The first thing to look at on this target is a phenylalanine in its last helix, because so much of the starting binder was built around it. The target is a predicted Fe-Mo cluster-binding protein of the NifX family from Eubacteriales, and the sequence may be just one domain of it. The binder is a 68-residue minibinder whose two helices do the contacting. The structures here are computer models, and the binding outcomes were likewise estimated from predicted interfaces; none of it has been measured.

Target sequence: MDDGFKIAVASSDGVVINKHFGKSRVFRIYSVDEDERVHFEEVRHVTPVCEGGEHDEDRLDQNLQELSDCRYLLVARIGSEAYLRAEHYGIESYELPGLIDESIDRLIKFIKIQNLFTKKG
Starting binder: QLSSAEARFREKYEKIISKALEKFRKLVKKVKSGKATKKTIEELKEIFKMLIELIKIFEFIRPFFESQ

That phenylalanine is the target's Phe110. In the starting model, binder residues Phe9, Lys12, Tyr13 and Ile16 on helix 1 and Ile57 on helix 2 all touched it. Further along the same target helix, Ile113, Leu116 and Phe117 extended the greasy surface. Charge sat around the edges: the target's Glu92 paired with binder Lys12, and its Lys109 with binder Glu53. Each round below changed the running best at that point, which at first was the starting design.

The first round was Phe60 to Tyr. Phe60 sits late in binder helix 2 and packed against the target's Leu96, Pro97 and Arg106. On the matter of Phe60 to Tyr, predicted binding was unaffected, so Phe60 stayed. Tyr60 kept Leu96 and Arg106 and added a hydrogen bond to Arg106, but no longer packed on Pro97; perhaps the gain and the loss cancelled out.

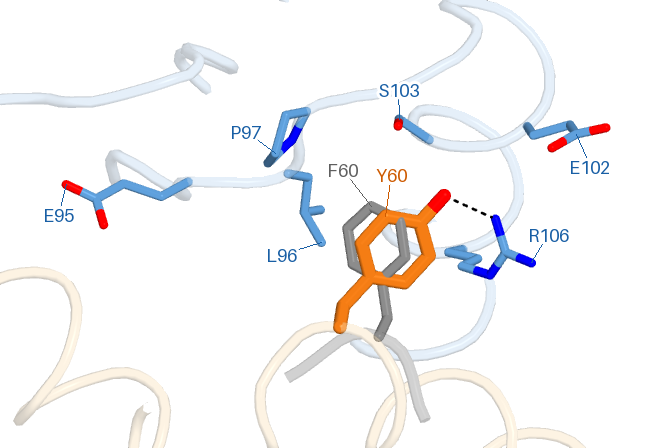
Close-up of Phe60 to Tyr, with the old side chain in gray, the new one in orange and target residues including Leu96, Pro97 and Arg106 in blue. The close-ups each come from a single predicted structure, whose polar contacts are dashed; some don't hold up in repeat predictions, and the text doesn't count them.

Next came Leu51 to Ile, in the middle of helix 2, where Leu51 had no steady contact with the target. Leu51 to Ile vs. the running best (predicted binding): a tie, and Leu51 stayed. Ile51 made no steady contact either, and swapping one greasy side chain for another of the same size probably changed little.

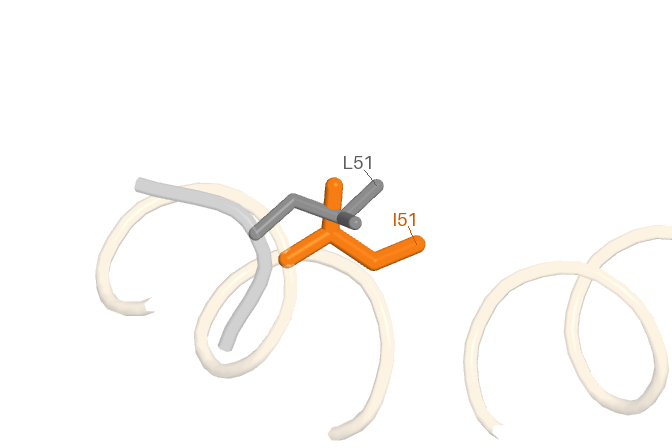
Close-up of Leu51 to Ile, where no target residue is close enough to be drawn.

Then Ala20 to Asp, on helix 1, where the small Ala20 rested against the target's Phe117. Ala20 to Asp on the target: probable impairment, and a large one, so Ala20 stayed. The model couldn't place the variant reliably, so there are no new contacts to read. A likely reason is that a charged side chain is a poor partner for a phenylalanine ring.

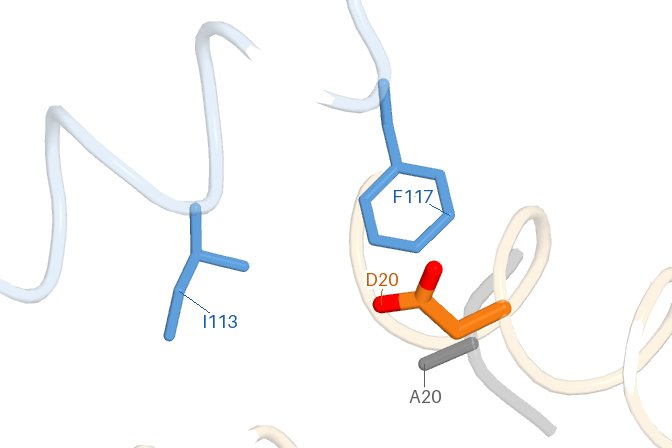
Close-up of Ala20 to Asp, with the variant laid onto the earlier design's pose and the target's Ile113 and Phe117 drawn.

Lys19 to Leu was next door. Lys19 also packed on the target's Phe117. The Leu19 variant would presumably show predicted binding on par with the running best, which kept Lys19. Leu19 still packed on Phe117, so the carbon chain of the lysine may already have been doing a leucine's job.

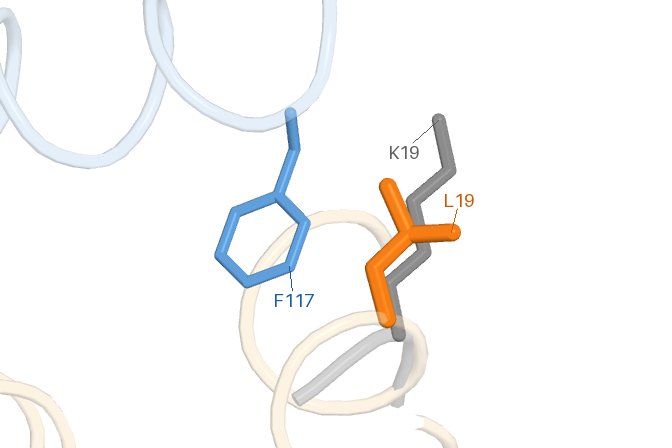
Close-up of Lys19 to Leu beside the target's Phe117.

Position 60 came up again with Phe60 to Asp, the old residue still packing on the target's Leu96, Pro97 and Arg106. On the matter of Phe60 to Asp, predicted binding suffered, and Phe60 stayed. No dependable pose came out. Asp could in principle pair with Arg106, but that evidently didn't make up for the lost ring, which both Phe and Tyr provide.

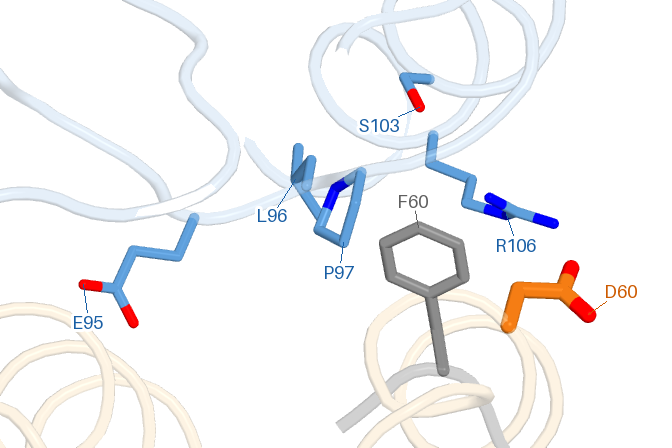
Close-up of Phe60 to Asp, with target residues including Leu96, Pro97 and Arg106 drawn.

Ala5 to Gln went in near the start of helix 1, where Ala5 sat against the target's Tyr83 and Glu95. Ala5 to Gln vs. the running best (predicted binding): a large advantage to the running best, so Ala5 stayed. The variant's placement was too uncertain to read contacts from. My guess is size: Gln is much bulkier than Ala.

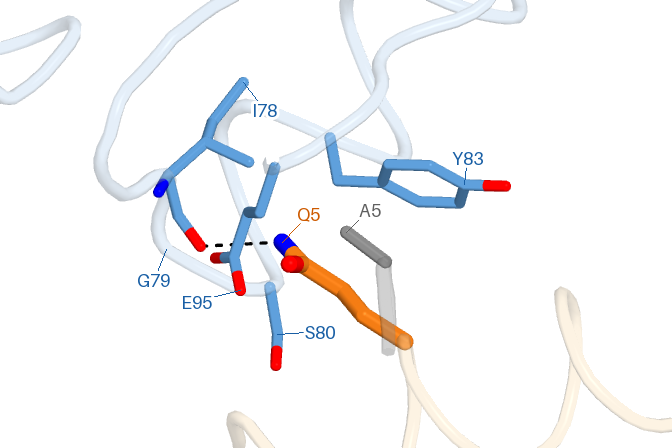
Close-up of Ala5 to Gln, with target residues including Tyr83 and Glu95 drawn.

One residue earlier was Ser4 to Asp. Ser4 made a hydrogen bond to the target's Ser80 and packed on Ser80 and Tyr83. Ser4 to Asp on the target: probable wash, with Ser4 retained. Asp4 reproduced every one of those contacts, so one polar group seems to have stood in for another.

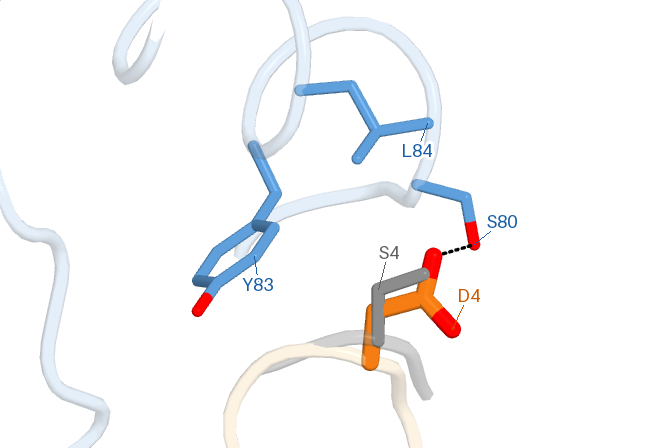
Close-up of Ser4 to Asp, with the target's Ser80, Tyr83 and Leu84 drawn.

The next round combined three mutations: Ser3 to Val, Glu6 to Lys and Leu54 to Phe. Ser3, just ahead of helix 1, was only marginally in reach of the target's Ile78 and Glu95. Glu6 put a negative charge near Glu95, which is also negative. Leu54, on helix 2, packed on Ile113. The triple variant is predicted to bind much less strongly than the running best, so none of the three was kept. There was no trustworthy pose, and nothing separates the three. Lys6 ought to suit Glu95 on charge alone, so the contacts don't explain the result.

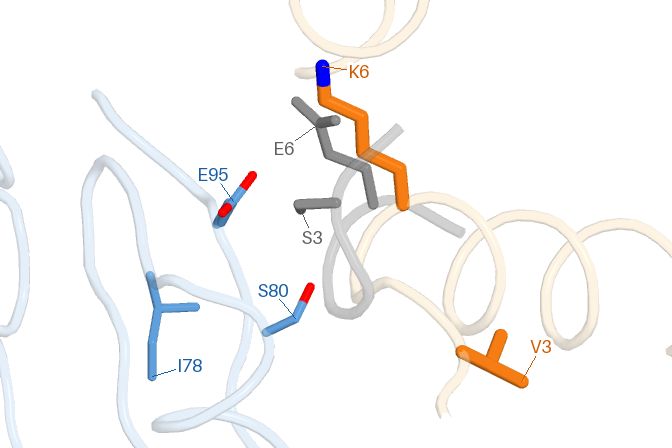
Close-up of Ser3 to Val and Glu6 to Lys, with the variant laid onto the earlier design's pose and the target's Ile78, Ser80 and Glu95 drawn.

Arg8 to Tyr followed, on helix 1, where Arg8 packed on the target's Tyr83. On the matter of Arg8 to Tyr, predicted binding suffered, and Arg8 stayed. The model was unsure where the variant sat. Tyr8 could have stacked on Tyr83 on paper, so the loss of positive charge may be what mattered, though the contacts don't settle it.

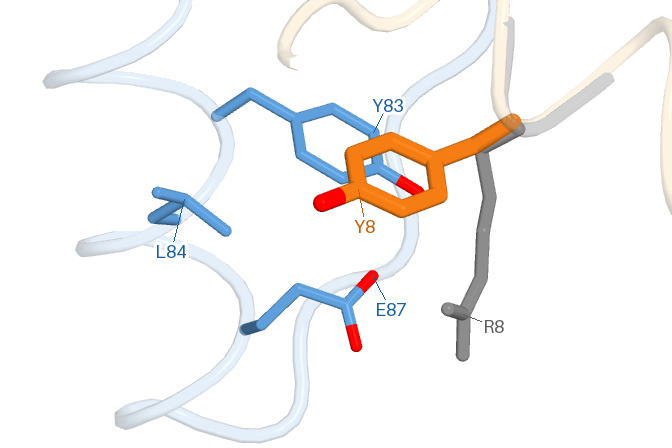
Close-up of Arg8 to Tyr, with the target's Tyr83, Leu84 and Glu87 drawn.

Phe9 to Ala hit the middle of the greasy patch. Phe9 packed on the target's Tyr94, Leu96 and Phe110. Phe9 to Ala vs. the running best (predicted binding): a large advantage to the running best, which kept Phe9. The binding pose was not resolved with any confidence. Ala is far too small to cover what a phenylalanine covers, which is probably the main reason.

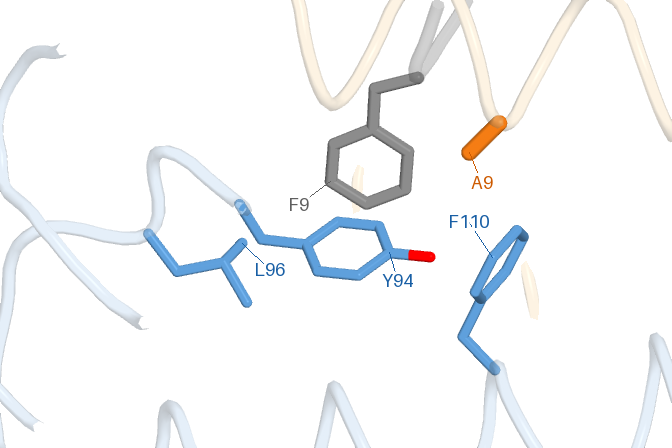
Close-up of Phe9 to Ala, with the target's Tyr94, Leu96 and Phe110 drawn.

Another triple came next: Ala5 to Val, Phe9 to Leu and Phe60 to Leu. The old residues covered the target's Tyr83 and Glu95 (Ala5), Tyr94, Leu96 and Phe110 (Phe9), and Leu96, Pro97 and Arg106 (Phe60). The combination on the target: probable impairment, again large, and all three originals stayed. No usable pose emerged. Losing two aromatic rings at once is a reasonable suspect, but the blame can't be divided.

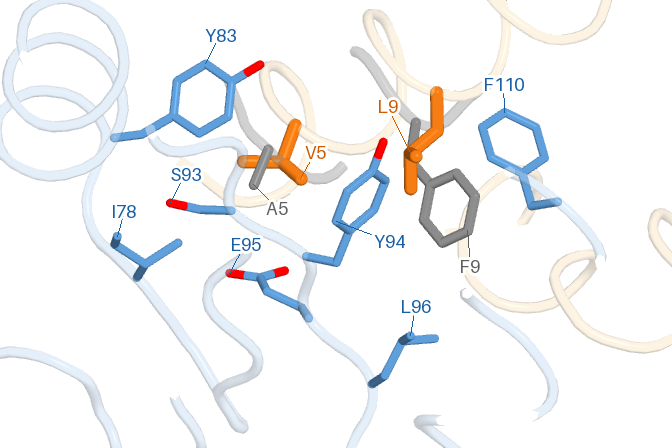
Close-up of Ala5 to Val and Phe9 to Leu, with target residues including Tyr83, Tyr94, Glu95 and Phe110 drawn.

Tyr13 to His changed a helix 1 residue that packed on the target's Phe110. The His13 variant is predicted to bind much less strongly than the running best, so Tyr13 stayed. The variant's pose couldn't be trusted. Histidine has a smaller, more polar ring, likely a worse match for Phe110.

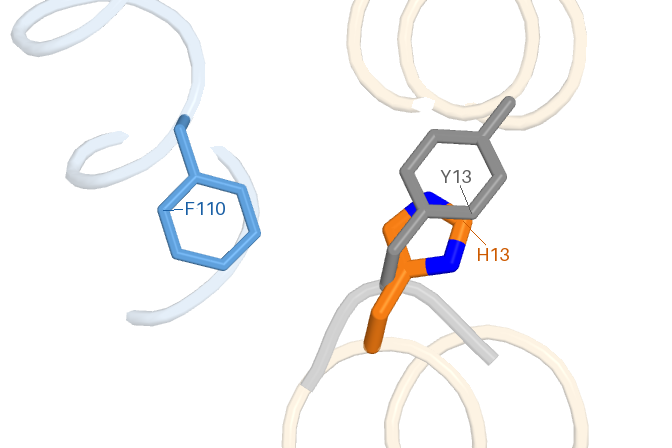
Close-up of Tyr13 to His beside the target's Phe110.

Ser4 to Phe returned to the start of helix 1, where Ser4 hydrogen-bonded to the target's Ser80 and packed on Ser80 and Tyr83. On the matter of Ser4 to Phe, predicted binding improved, and Phe4 was carried forward. The hydrogen bond went, but Phe4 packed on Ser80, Tyr83 and Leu84, and binder Arg8 gained a salt bridge with the target's Glu87. The larger greasy surface probably outweighed the lost polar contact.

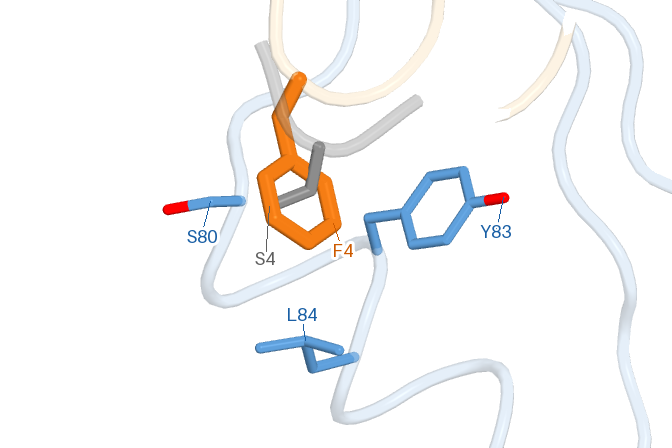
Close-up of Ser4 to Phe, with the target's Ser80, Tyr83 and Leu84 drawn.

Phe60 to Tyr then got a second go, now with Phe4 in place. In this running best, Phe60 packed on the target's Leu96 and Arg106. Phe60 to Tyr vs. the running best (predicted binding): advantage to the variant, so Tyr60 was carried forward. Tyr60 now packed on Glu102, Ser103 and Arg106, with hydrogen bonds to both the side chain and the backbone of Ser103. Those bonds, which Phe's side chain can't make and which were absent in the earlier attempt, are the likely difference.

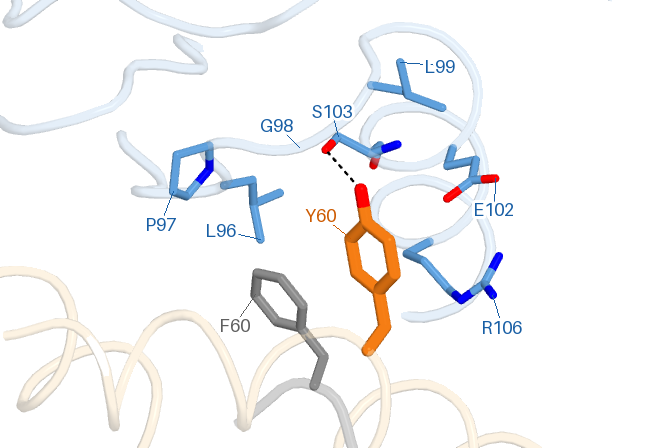
Close-up of Phe60 to Tyr in the design carrying Phe4, with target residues including Leu96, Glu102, Ser103 and Arg106 drawn.

Lys12 to Ala removed a helix 1 side chain that had a salt bridge with the target's Glu92, a hydrogen bond to Tyr94 and packing on Phe110. Lys12 to Ala on the target: probable impairment, a large one, and Lys12 stayed. Ala12 still touched Phe110, but both polar links were gone, leaving Glu92 without its partner, which likely explains the drop.

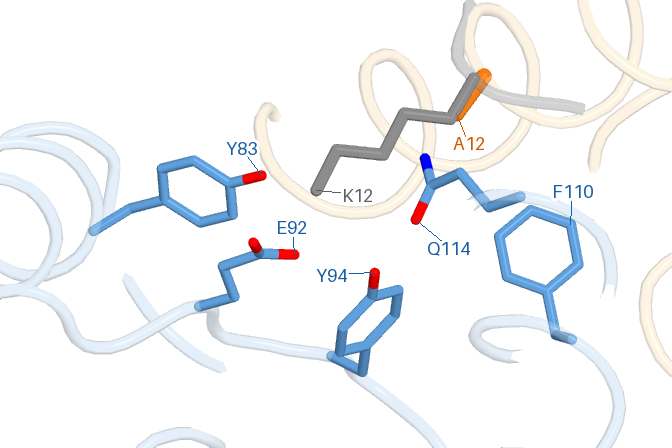
Close-up of Lys12 to Ala, with target residues including Glu92, Tyr94 and Phe110 drawn.

Ser67 to Asp was at the far end of helix 2, where Ser67 had no steady target contact. The Asp67 variant is predicted to bind less strongly than the running best, so Ser67 stayed. Asp67 touched nothing steadily either. Elsewhere, Lys12 lost its hydrogen bond to the target's Tyr94, and two packing contacts disappeared, but why a change out here would do that isn't clear from the contacts.

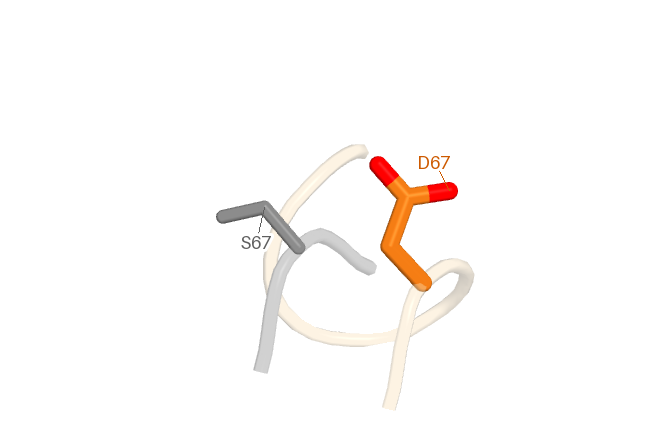
Close-up of Ser67 to Asp, with the old binder laid onto the new pose and no target residue close enough to be drawn.

Lys56 to Asp, on helix 2, replaced a lysine that only just came near the target's Arg106. On the matter of Lys56 to Asp, predicted binding improved, and Asp56 was carried forward. Asp56 formed a salt bridge with Arg106, while binder Glu53 lost its own with Lys109. Turning a positive-positive pairing into an opposite-charge one is the probable reason.

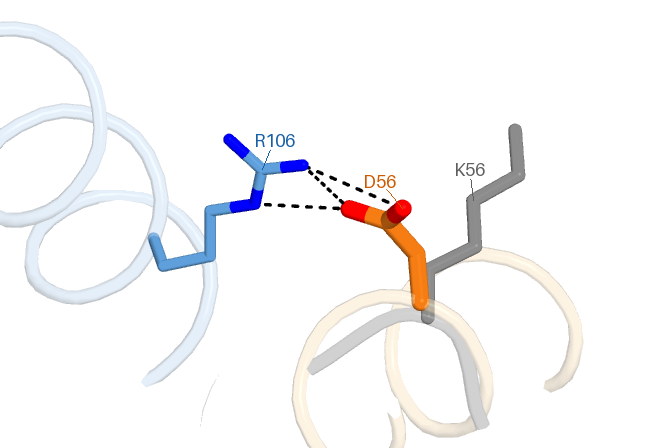
Close-up of Lys56 to Asp beside the target's Arg106.

Glu53 to Tyr came right after, with Glu53 now making only glancing contact with the target's Lys109 and Ile113. Glu53 to Tyr vs. the running best (predicted binding): a large advantage to the running best, which kept Glu53. Tyr53 actually packed on both residues, yet Ile57 lost its contacts with Arg106 and Lys109, and Tyr60 lost Glu102. The bulky ring may have pushed its neighbours out of place.

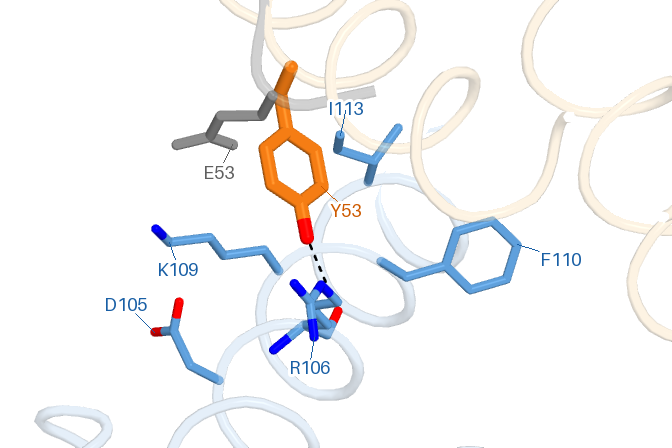
Close-up of Glu53 to Tyr, with target residues including Arg106, Lys109 and Ile113 drawn.

Another three-part round followed: Glu6 to Gln, Ile16 to Thr and Met50 to Asn. Glu6 still faced the like charge of the target's Glu95, Ile16 packed on Phe110, Gln114 and Phe117, and Met50 packed on Ile113 and Phe117. The triple on the target: probable improvement, and all three were carried forward. Thr16 touched Phe110, Ile113 and Gln114, Asn50 kept both of Met50's contacts, and Gln6 hardly reached Glu95. Lys15 and Lys19 also picked up Thr118, and Ile47 picked up Phe117. Easing the Glu6 repulsion may have helped, but the three can't be told apart.

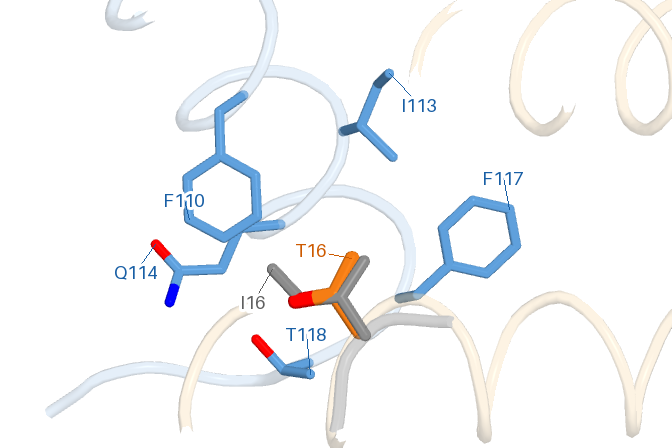
Close-up of Ile16 to Thr, with target residues including Phe110, Ile113, Gln114 and Phe117 drawn.

That last variant was the overall best, with predicted binding far stronger than the starting design's. It carries Phe4, Gln6, Thr16, Asn50, Asp56 and Tyr60.

Final binder: QLSFAQARFREKYEKTISKALEKFRKLVKKVKSGKATKKTIEELKEIFKNLIELIDIFEYIRPFFESQ

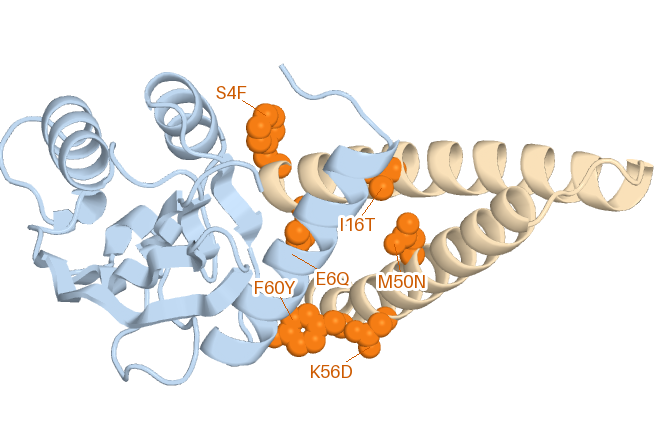
The whole final complex, with the target in pale blue, the binder in pale orange and the side chains that differ from the start as orange spheres.

So what do the predictions favor against this target? Cover Phe110 with aromatics from helix 1: Phe9 and Tyr13 both looked hard to replace. Keep Lys12 for Glu92 and Tyr94, and keep Arg8 near Tyr83 and Glu87. Position 4 wants a large greasy ring over Tyr83 and Leu84, while position 5 seems to want something small. Position 20, against Phe117, should stay free of negative charge, though position 19 took Lys or Leu equally well. On helix 2, an acid at position 56 suits Arg106, and position 60 wants an aromatic, with Tyr ahead of Phe only once Phe4 was there. Avoid a bulky ring at position 53, and don't assume a spot with no contacts, like Ser67, is free to change. Some polarity at positions 6, 16 and 50 looks acceptable as a set, but which of those three helps is still open.